An arginine lends a positive charge to the edge of an otherwise leucine-rich surface on our target, a putative LysR-like transcriptional regulator from Gammaproteobacteria. The sequence shown may be just one domain of the protein.

Target: MMKIEPSILPSLAWFALIVRAGSFSRAASEMGITRAALSQNLKSLEERLNTKLIYRTTRNMSLTEEGQRLYEVLVSALGQIDDALKDVGDTQLEPTGLLRINSSRVG

Starting binder: SSKDKKIAAAARRLTTNLIEYLLLRYLENNGEAEDEKERREIERQIRYAEKNLEKAVKAYLKALKN

This is the structural model for those sequences.
């Protein structure tokens, strides 16, 4: 059995939600998990990336420079995907990551 | 500057890898692969995209730190 690392995408999504909410408590409430669990997941992400993304003080949180720049890229990419899916909804699905799709059923 | 160009290139690569990964996941969950060979190819591409996504995130952050 080859070593399989879990996908990083859920952790990136959690990071983006923390930033959008502006607080761990609000983000955790929106996600339906404890603040402690959310904080632990962010810490694990930062360790995996060897990069601090969020500074926490006793009163506030703020983004590091790296955190702000990463957040901007994530938001941009998700926006491009959202736009692409709206276009698919108006027309036939257009494969961009696959070379061939049978269109008998479409979708 | 040269540093700014490196950061922009890394950001573009990260964006591309993220988009590719999410679209592959969409196709896996909502696509209609015609046969088992096509399904395995999609799964193979997803595993490759996952590795590339993490590499792209790390490369982008490294470019920012320099």
């Amino acid at each position: 059995m080859m070593k399989i690392e879990p996908s990083i995408l859920p952790s990136l999504a959690w990071f983006a939600l923390i930033v959008r909410a502006g607080s761990f408590s609000r983000a955790a409430s929106e996600m339906g998990i404890t603040r402690a669990a959310l904080s632990q997941n962010l810490k694990s992400l930062e360790e995996r990336l060897n990069t601090k993304l969020i500074y926490r003080t006793t009163r506030n949180m703020s983004l590091t420079e790296e955190g702000q720049r990463l957040y901007e890229v994530l938001v941009s990419a998700l926006g491009q995907i959202d736009d692409a899916l709206k276009d698919v909804g108006d027309t036939q699905l257009e494969p961009t990551g696959l070379l061939r799709i049978n269109s008998s059923r479409v979708g | 500057s040269s540093k700014d160009k490196k950061i922009a290139a890394a950001a573009r690569r990260l964006t591309t890898n993220l988009i590719e990964y999410l679209l592959l996941r969409y196709l896996e969950n909502n696509g209609e692969a015609e046969d088992e060979k096509e399904r395995r190819e999609i799964e193979r591409q997803i595993r490759y995209a996952e590795k590339n996504l993490e590499k792209a995130v790390k490369a982008y952050l490294k470019a920012l730190k320099n």

That arginine is the target's Arg48. The binder, a 66-residue minibinder, meets the surface with two helices. All structures and outcomes here come from computation, with nothing measured in the lab.

Each trial modifies the incumbent, the best design so far. Swapped residues belong to the binder, and the residues they touch belong to the target.

## Trial 1: Positions 19, 21 and 64

In I19V+Y21W+L64I, Ile19 starts against Ala77, Gln80 and Ile81, and Leu64 against Glu66 and Arg69. Tyr21 touches Leu9 and hydrogen-bonds to Ser7. The combination is predicted to destabilize the complex. No reliable binding geometry emerges, and the three swaps cannot be judged separately.

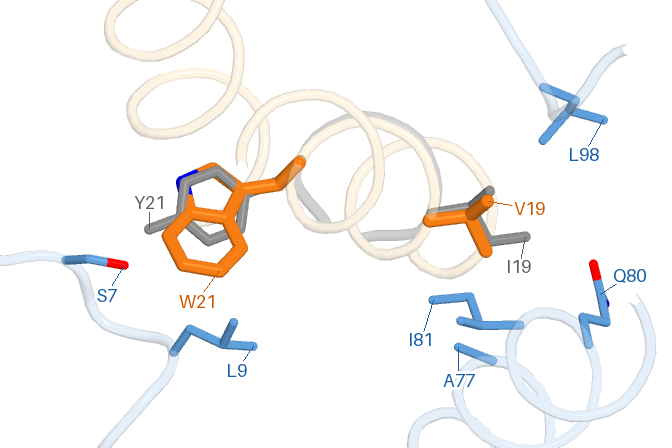
I19V and Y21W near target Ser7, Leu9, Ala77 and Ile81, with old side chains gray, new ones orange and target residues blue. The close-ups each come from a single predicted structure, whose polar contacts are dashed; a bond that most other predictions lack is treated as absent in the text.

## Trial 2: Position 57

V57L enlarges a valine resting on Leu49. The predicted effect is neutral, so the incumbent stays. Leucine also reaches Leu12 and Leu70, but the binder shifts and its Lys58 leaves Leu49. The gains and losses may cancel.

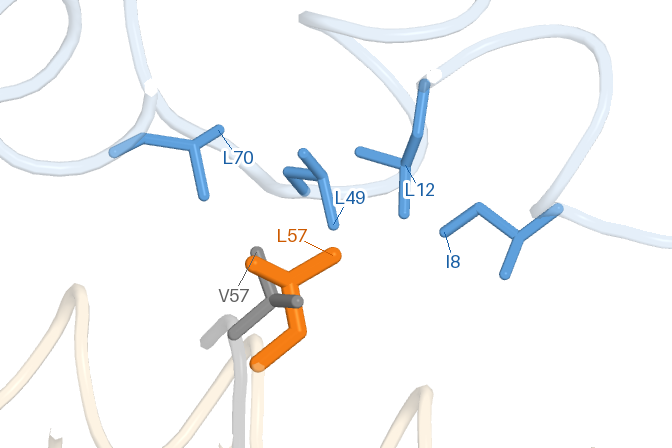
V57L with target Leu12, Leu49 and Leu70.

## Trial 3: Position 65

K65N replaces a lysine that lies against Thr51 and Glu66 and hydrogen-bonds to Thr51 and the Asn50 backbone. The modelled interaction gets weaker, and the binder's placement becomes uncertain. Asparagine is probably too short to reach those partners, and it lacks the charge that complements Glu66.

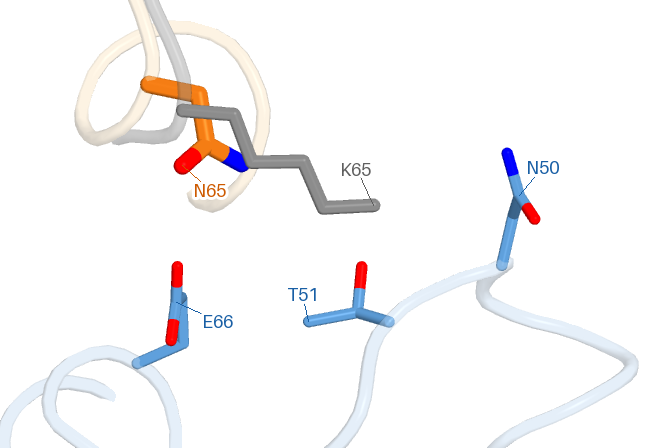
K65N with target Asn50, Thr51 and Glu66.

## Trial 4: Position 54

E54D shortens a glutamate that sits near Glu5, touches Ile8 and Arg48, and forms a salt bridge with the latter. The predicted effect is negative. Aspartate keeps the salt bridge and the nearby like charge, but loses the packing against Ile8 and Arg48. Although binder Lys58 now touches Arg48, the result suggests that glutamate's extra methylene matters.

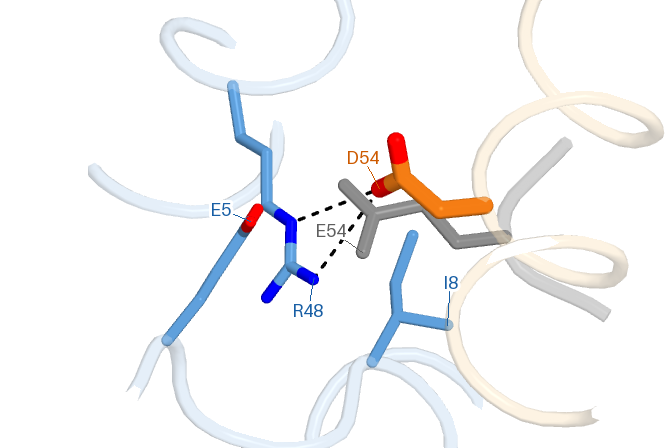
E54D with target Glu5, Ile8 and Arg48.

## Trial 5: Positions 7, 14 and 23

I7A+L14K+L23S alters Ile7, which grazes Arg69, Leu14, which rests on Val73, and Leu23, which has no lasting target contact. The modelled interaction gets much weaker, with no dependable docking. A charge beside hydrophobic Val73 is a plausible cause, though the other swaps could disturb the binder's own fold.

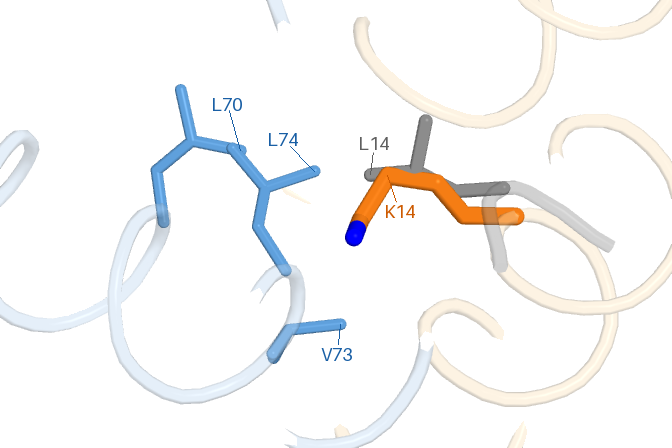
L14K with target Leu70, Val73 and Leu74.

## Trial 6: Position 61

L61F changes a leucine nestled among Leu49, Thr51 and Glu66. This single swap is predicted to destabilize the complex severely. The binder finds no convincing position, perhaps because a rigid ring is too bulky for the space leucine fills.

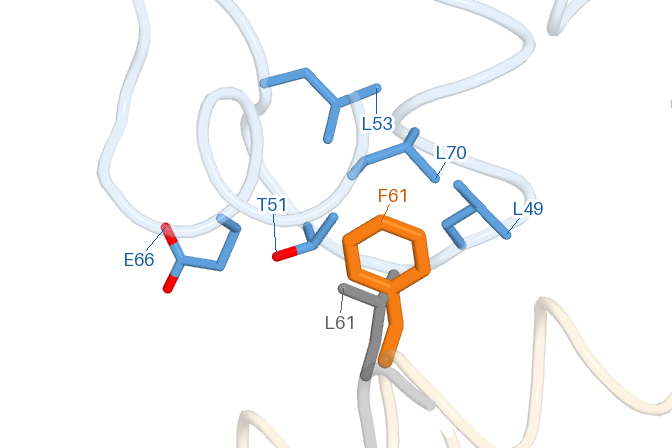
L61F with target Leu49, Thr51 and Glu66.

## Trial 7: Positions 15, 32 and 64

Before T15V+E32L+L64M, Thr15 touches Ala77, Leu64 touches Glu66 and Arg69, and the loop residue Glu32 has no regular partner on the target. The predicted effect is strongly negative. Without a trustworthy structure, contacts cannot tell us which swap is responsible.

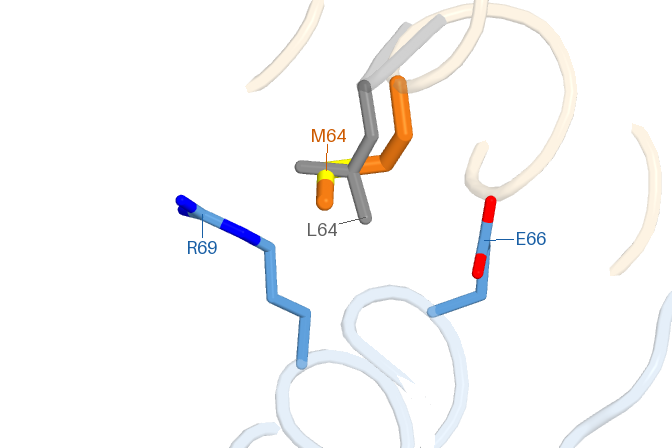
L64M with target Glu66 and Arg69.

## Trial 8: Positions 14, 18 and 54

L14I+L18Q+E54D involves Leu14 on Val73, Leu18 on Leu74 and Ala77, and Glu54 on Ile8 and Arg48. The modelled interaction weakens greatly, leaving the arrangement unresolved. E54D is already unfavorable alone, and a polar glutamine facing hydrophobic residues may add to the cost.

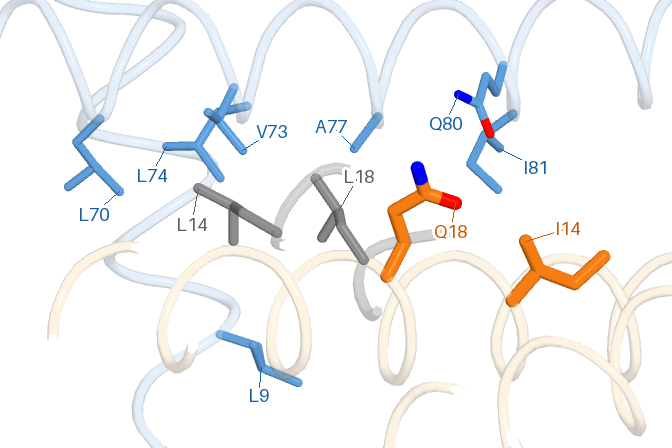
L18Q and L14I with target Val73, Leu74 and Ala77.

## Trial 9: Position 54

E54Q substitutes an amide for the carboxylate paired with Arg48. It is predicted to destabilize the complex sharply, and no credible binding mode remains. Glutamine keeps the length but cannot form a salt bridge. Since aspartate fares less badly, charge appears to matter more than length, even with Glu5 nearby.

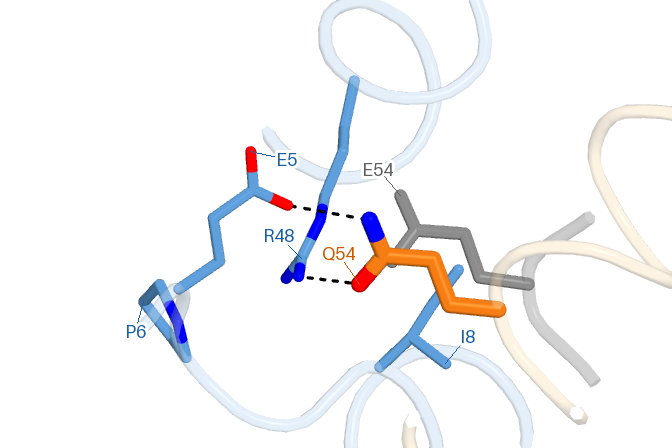
E54Q with target Glu5, Ile8 and Arg48.

## Trial 10: Position 38

E38R reverses the charge of a residue with no persistent target contact. The predicted effect is negative. Arginine makes no persistent contact either, so the interface offers no direct explanation.

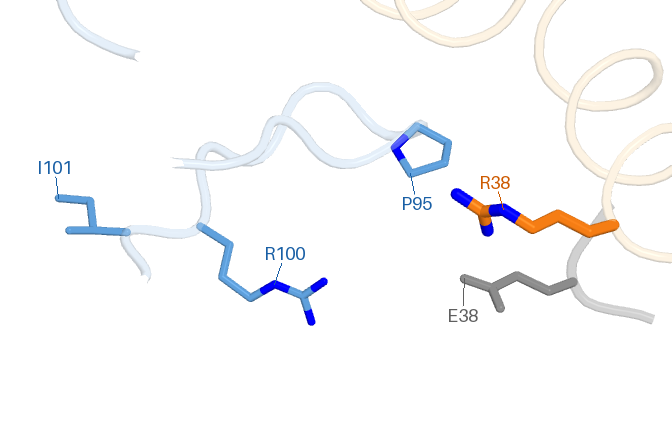
E38R with target Pro95, Arg100 and Ile101.

## Trial 11: Position 15

T15K replaces a threonine whose only partner is Ala77. The swap is predicted to stabilize the complex, and this design becomes the incumbent. Lysine lies along Ser76, Ala77 and Gln80 and hydrogen-bonds to Ser76. A long carbon chain with a polar tip seems to suit this mixed patch, outweighing the loss of binder Tyr26's contact with Leu85.

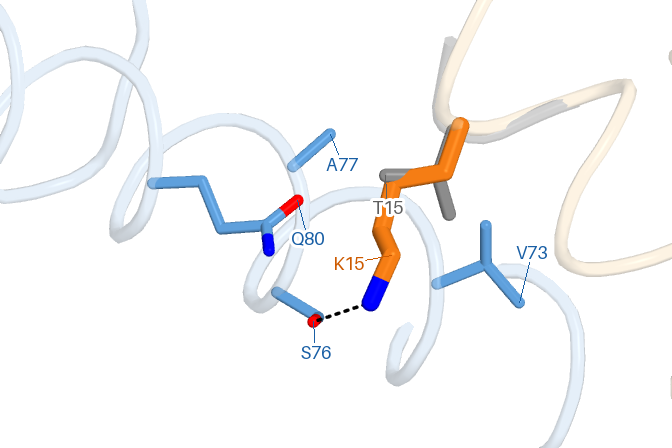
T15K with target Ser76, Ala77 and Gln80.

## Trial 12: Positions 7, 21 and 57

I7S+Y21N+V57W acts on Ile7, which brushes Arg69, Tyr21, which now rests on Leu9 alone, and Val57, which meets Leu49. Against the new incumbent, the modelled interaction is far weaker and the geometry unreliable. Tryptophan may crowd a space that accepts leucine, or asparagine may leave Leu9 uncovered.

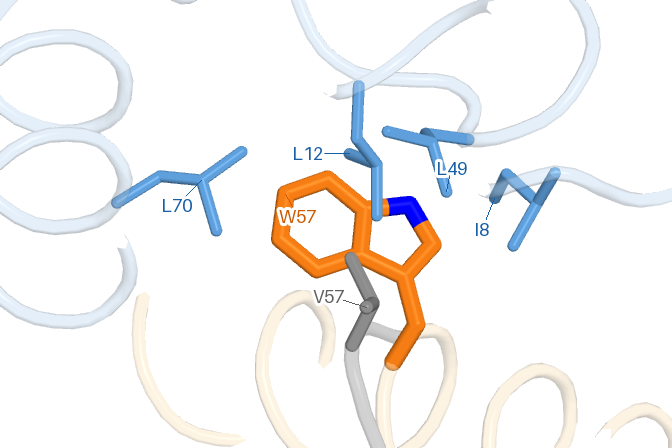
V57W, laid onto the earlier design's pose, with target Ile8, Leu12, Leu49 and Leu70.

## Trial 13: Position 58

K58F puts a ring where a lysine leans on Leu49. The modelled interaction gets weaker. Phenylalanine touches the same leucine and gains no further partner, so the contacts leave the decline unexplained.

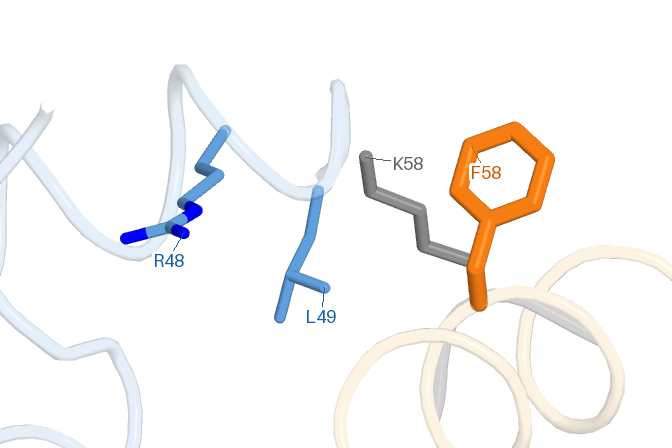
K58F with target Arg48 and Leu49.

## Trial 14: Positions 14, 27 and 64

In L14F+L27R+L64I, Leu14 begins on Val73 and Leu64 on Glu66 and Arg69, while Leu27 makes no sustained target contact. The predicted effect is strongly positive, and all three swaps join T15K in the incumbent.

Phe14 now spans Leu70 and Val73, Ile64 adds Glu65 to its partners, and Arg27 remains without one. The binder shifts, bringing its Tyr26 back to Leu85 and its Lys65 against Glu66. Broader packing is a reasonable explanation, but no swap can take sole credit. L64I also appears in the unfavorable trial 1, which shows how little a combination reveals about each member.

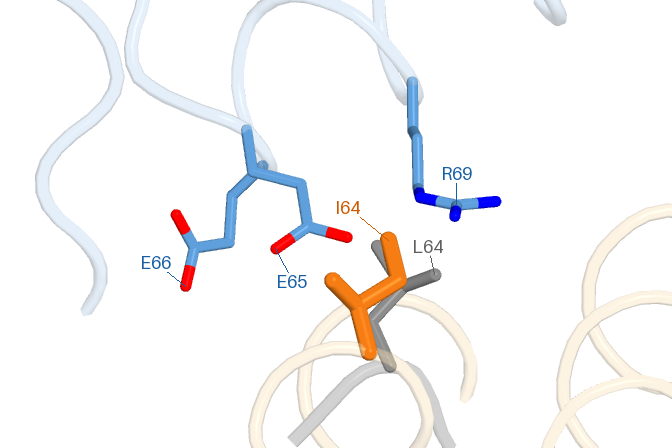
L64I with target Glu65, Glu66 and Arg69.

## Trial 15: Position 29

N29R changes an asparagine that, in the incumbent, hydrogen-bonds to Ser104 and the Ile101 backbone. The modelled interaction is essentially unchanged, and Asn29 is retained. Arginine lies against Arg100 and bonds to the backbones of Arg100 and Ser103, apparently trading one set of polar contacts for a comparable one.

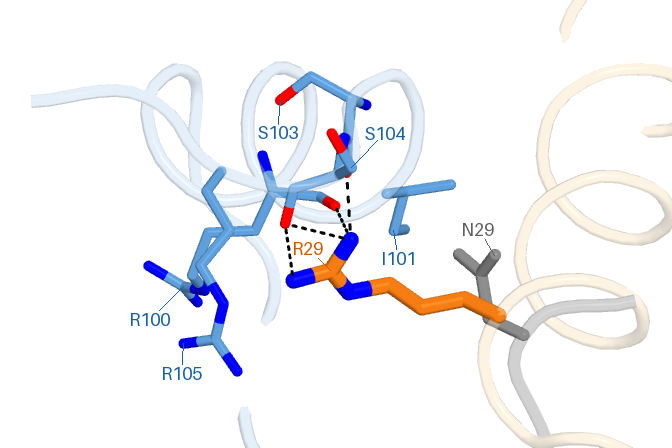
N29R with target Arg100, Ile101, Ser103 and Ser104.

## Trial 16: Positions 14, 15 and 19

F14S+K15F+I19V alters Phe14 on Leu70 and Val73, and Ile19 on Ala77, Gln80 and Ile81. It also replaces Lys15, which now runs from Val73 to Gln80 and hydrogen-bonds to Ser76 and Gln80. The set is predicted to destabilize the complex heavily, with no settled placement. Smaller side chains at 14 and 19 and the loss of lysine's polar tip could all contribute.

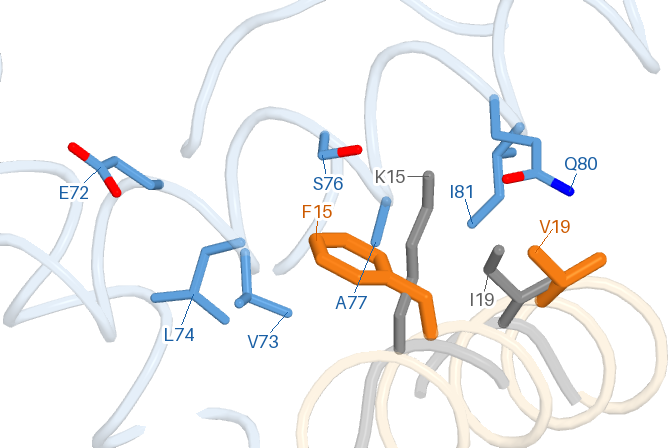
K15F and I19V, laid onto the earlier design's pose, with target Val73, Ser76, Ala77, Gln80 and Ile81.

## What the target wants

The best design comes from trial 14. It carries L14F+T15K+L27R+L64I and is predicted to bind much better than the start, with a confidently modelled interface.

Final binder: SSKDKKIAAAARRFKTNLIEYLLLRYRENNGEAEDEKERREIERQIRYAEKNLEKAVKAYLKAIKN

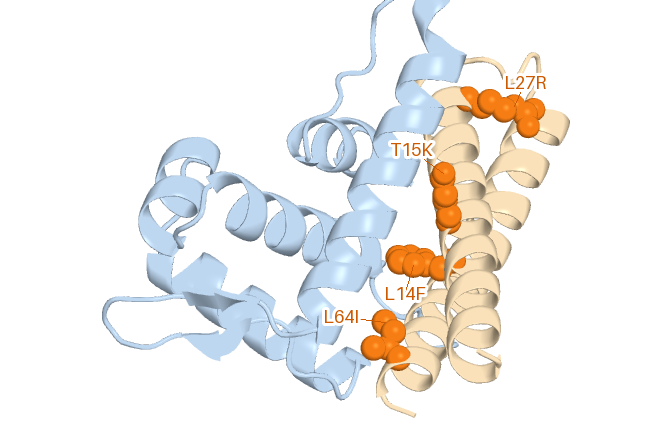
The final complex, with the target pale blue, the binder pale orange and side chains that differ from the start as orange spheres.

On the binder's first helix, the predictions favor hydrophobic side chains at 14, 18, 19 and 22, covering target Leu9, Leu70, Val73, Leu74, Ala77 and Ile81. Much of that evidence comes from contacts and combined swaps. Lys15, supported by a single swap, supplies length and a hydrogen-bond donor for target Ser76 and Gln80. At the rim, binder Tyr21 bonds to target Ser7 and Asn102, and binder Glu28 pairs with target Arg105. Position 29 accepts asparagine or arginine.

On the second helix, the predictions favor glutamate at 54 for target Arg48, valine or leucine at 57, and leucine at 61 against target Leu49. Isoleucine at 64 belongs to the best combination, and lysine at 65 reaches target Asn50 and Thr51. The changes they disfavor are shortening or neutralizing Glu54, shortening Lys65 to asparagine, placing phenylalanine at 58 or 61, and reversing the charge at 38.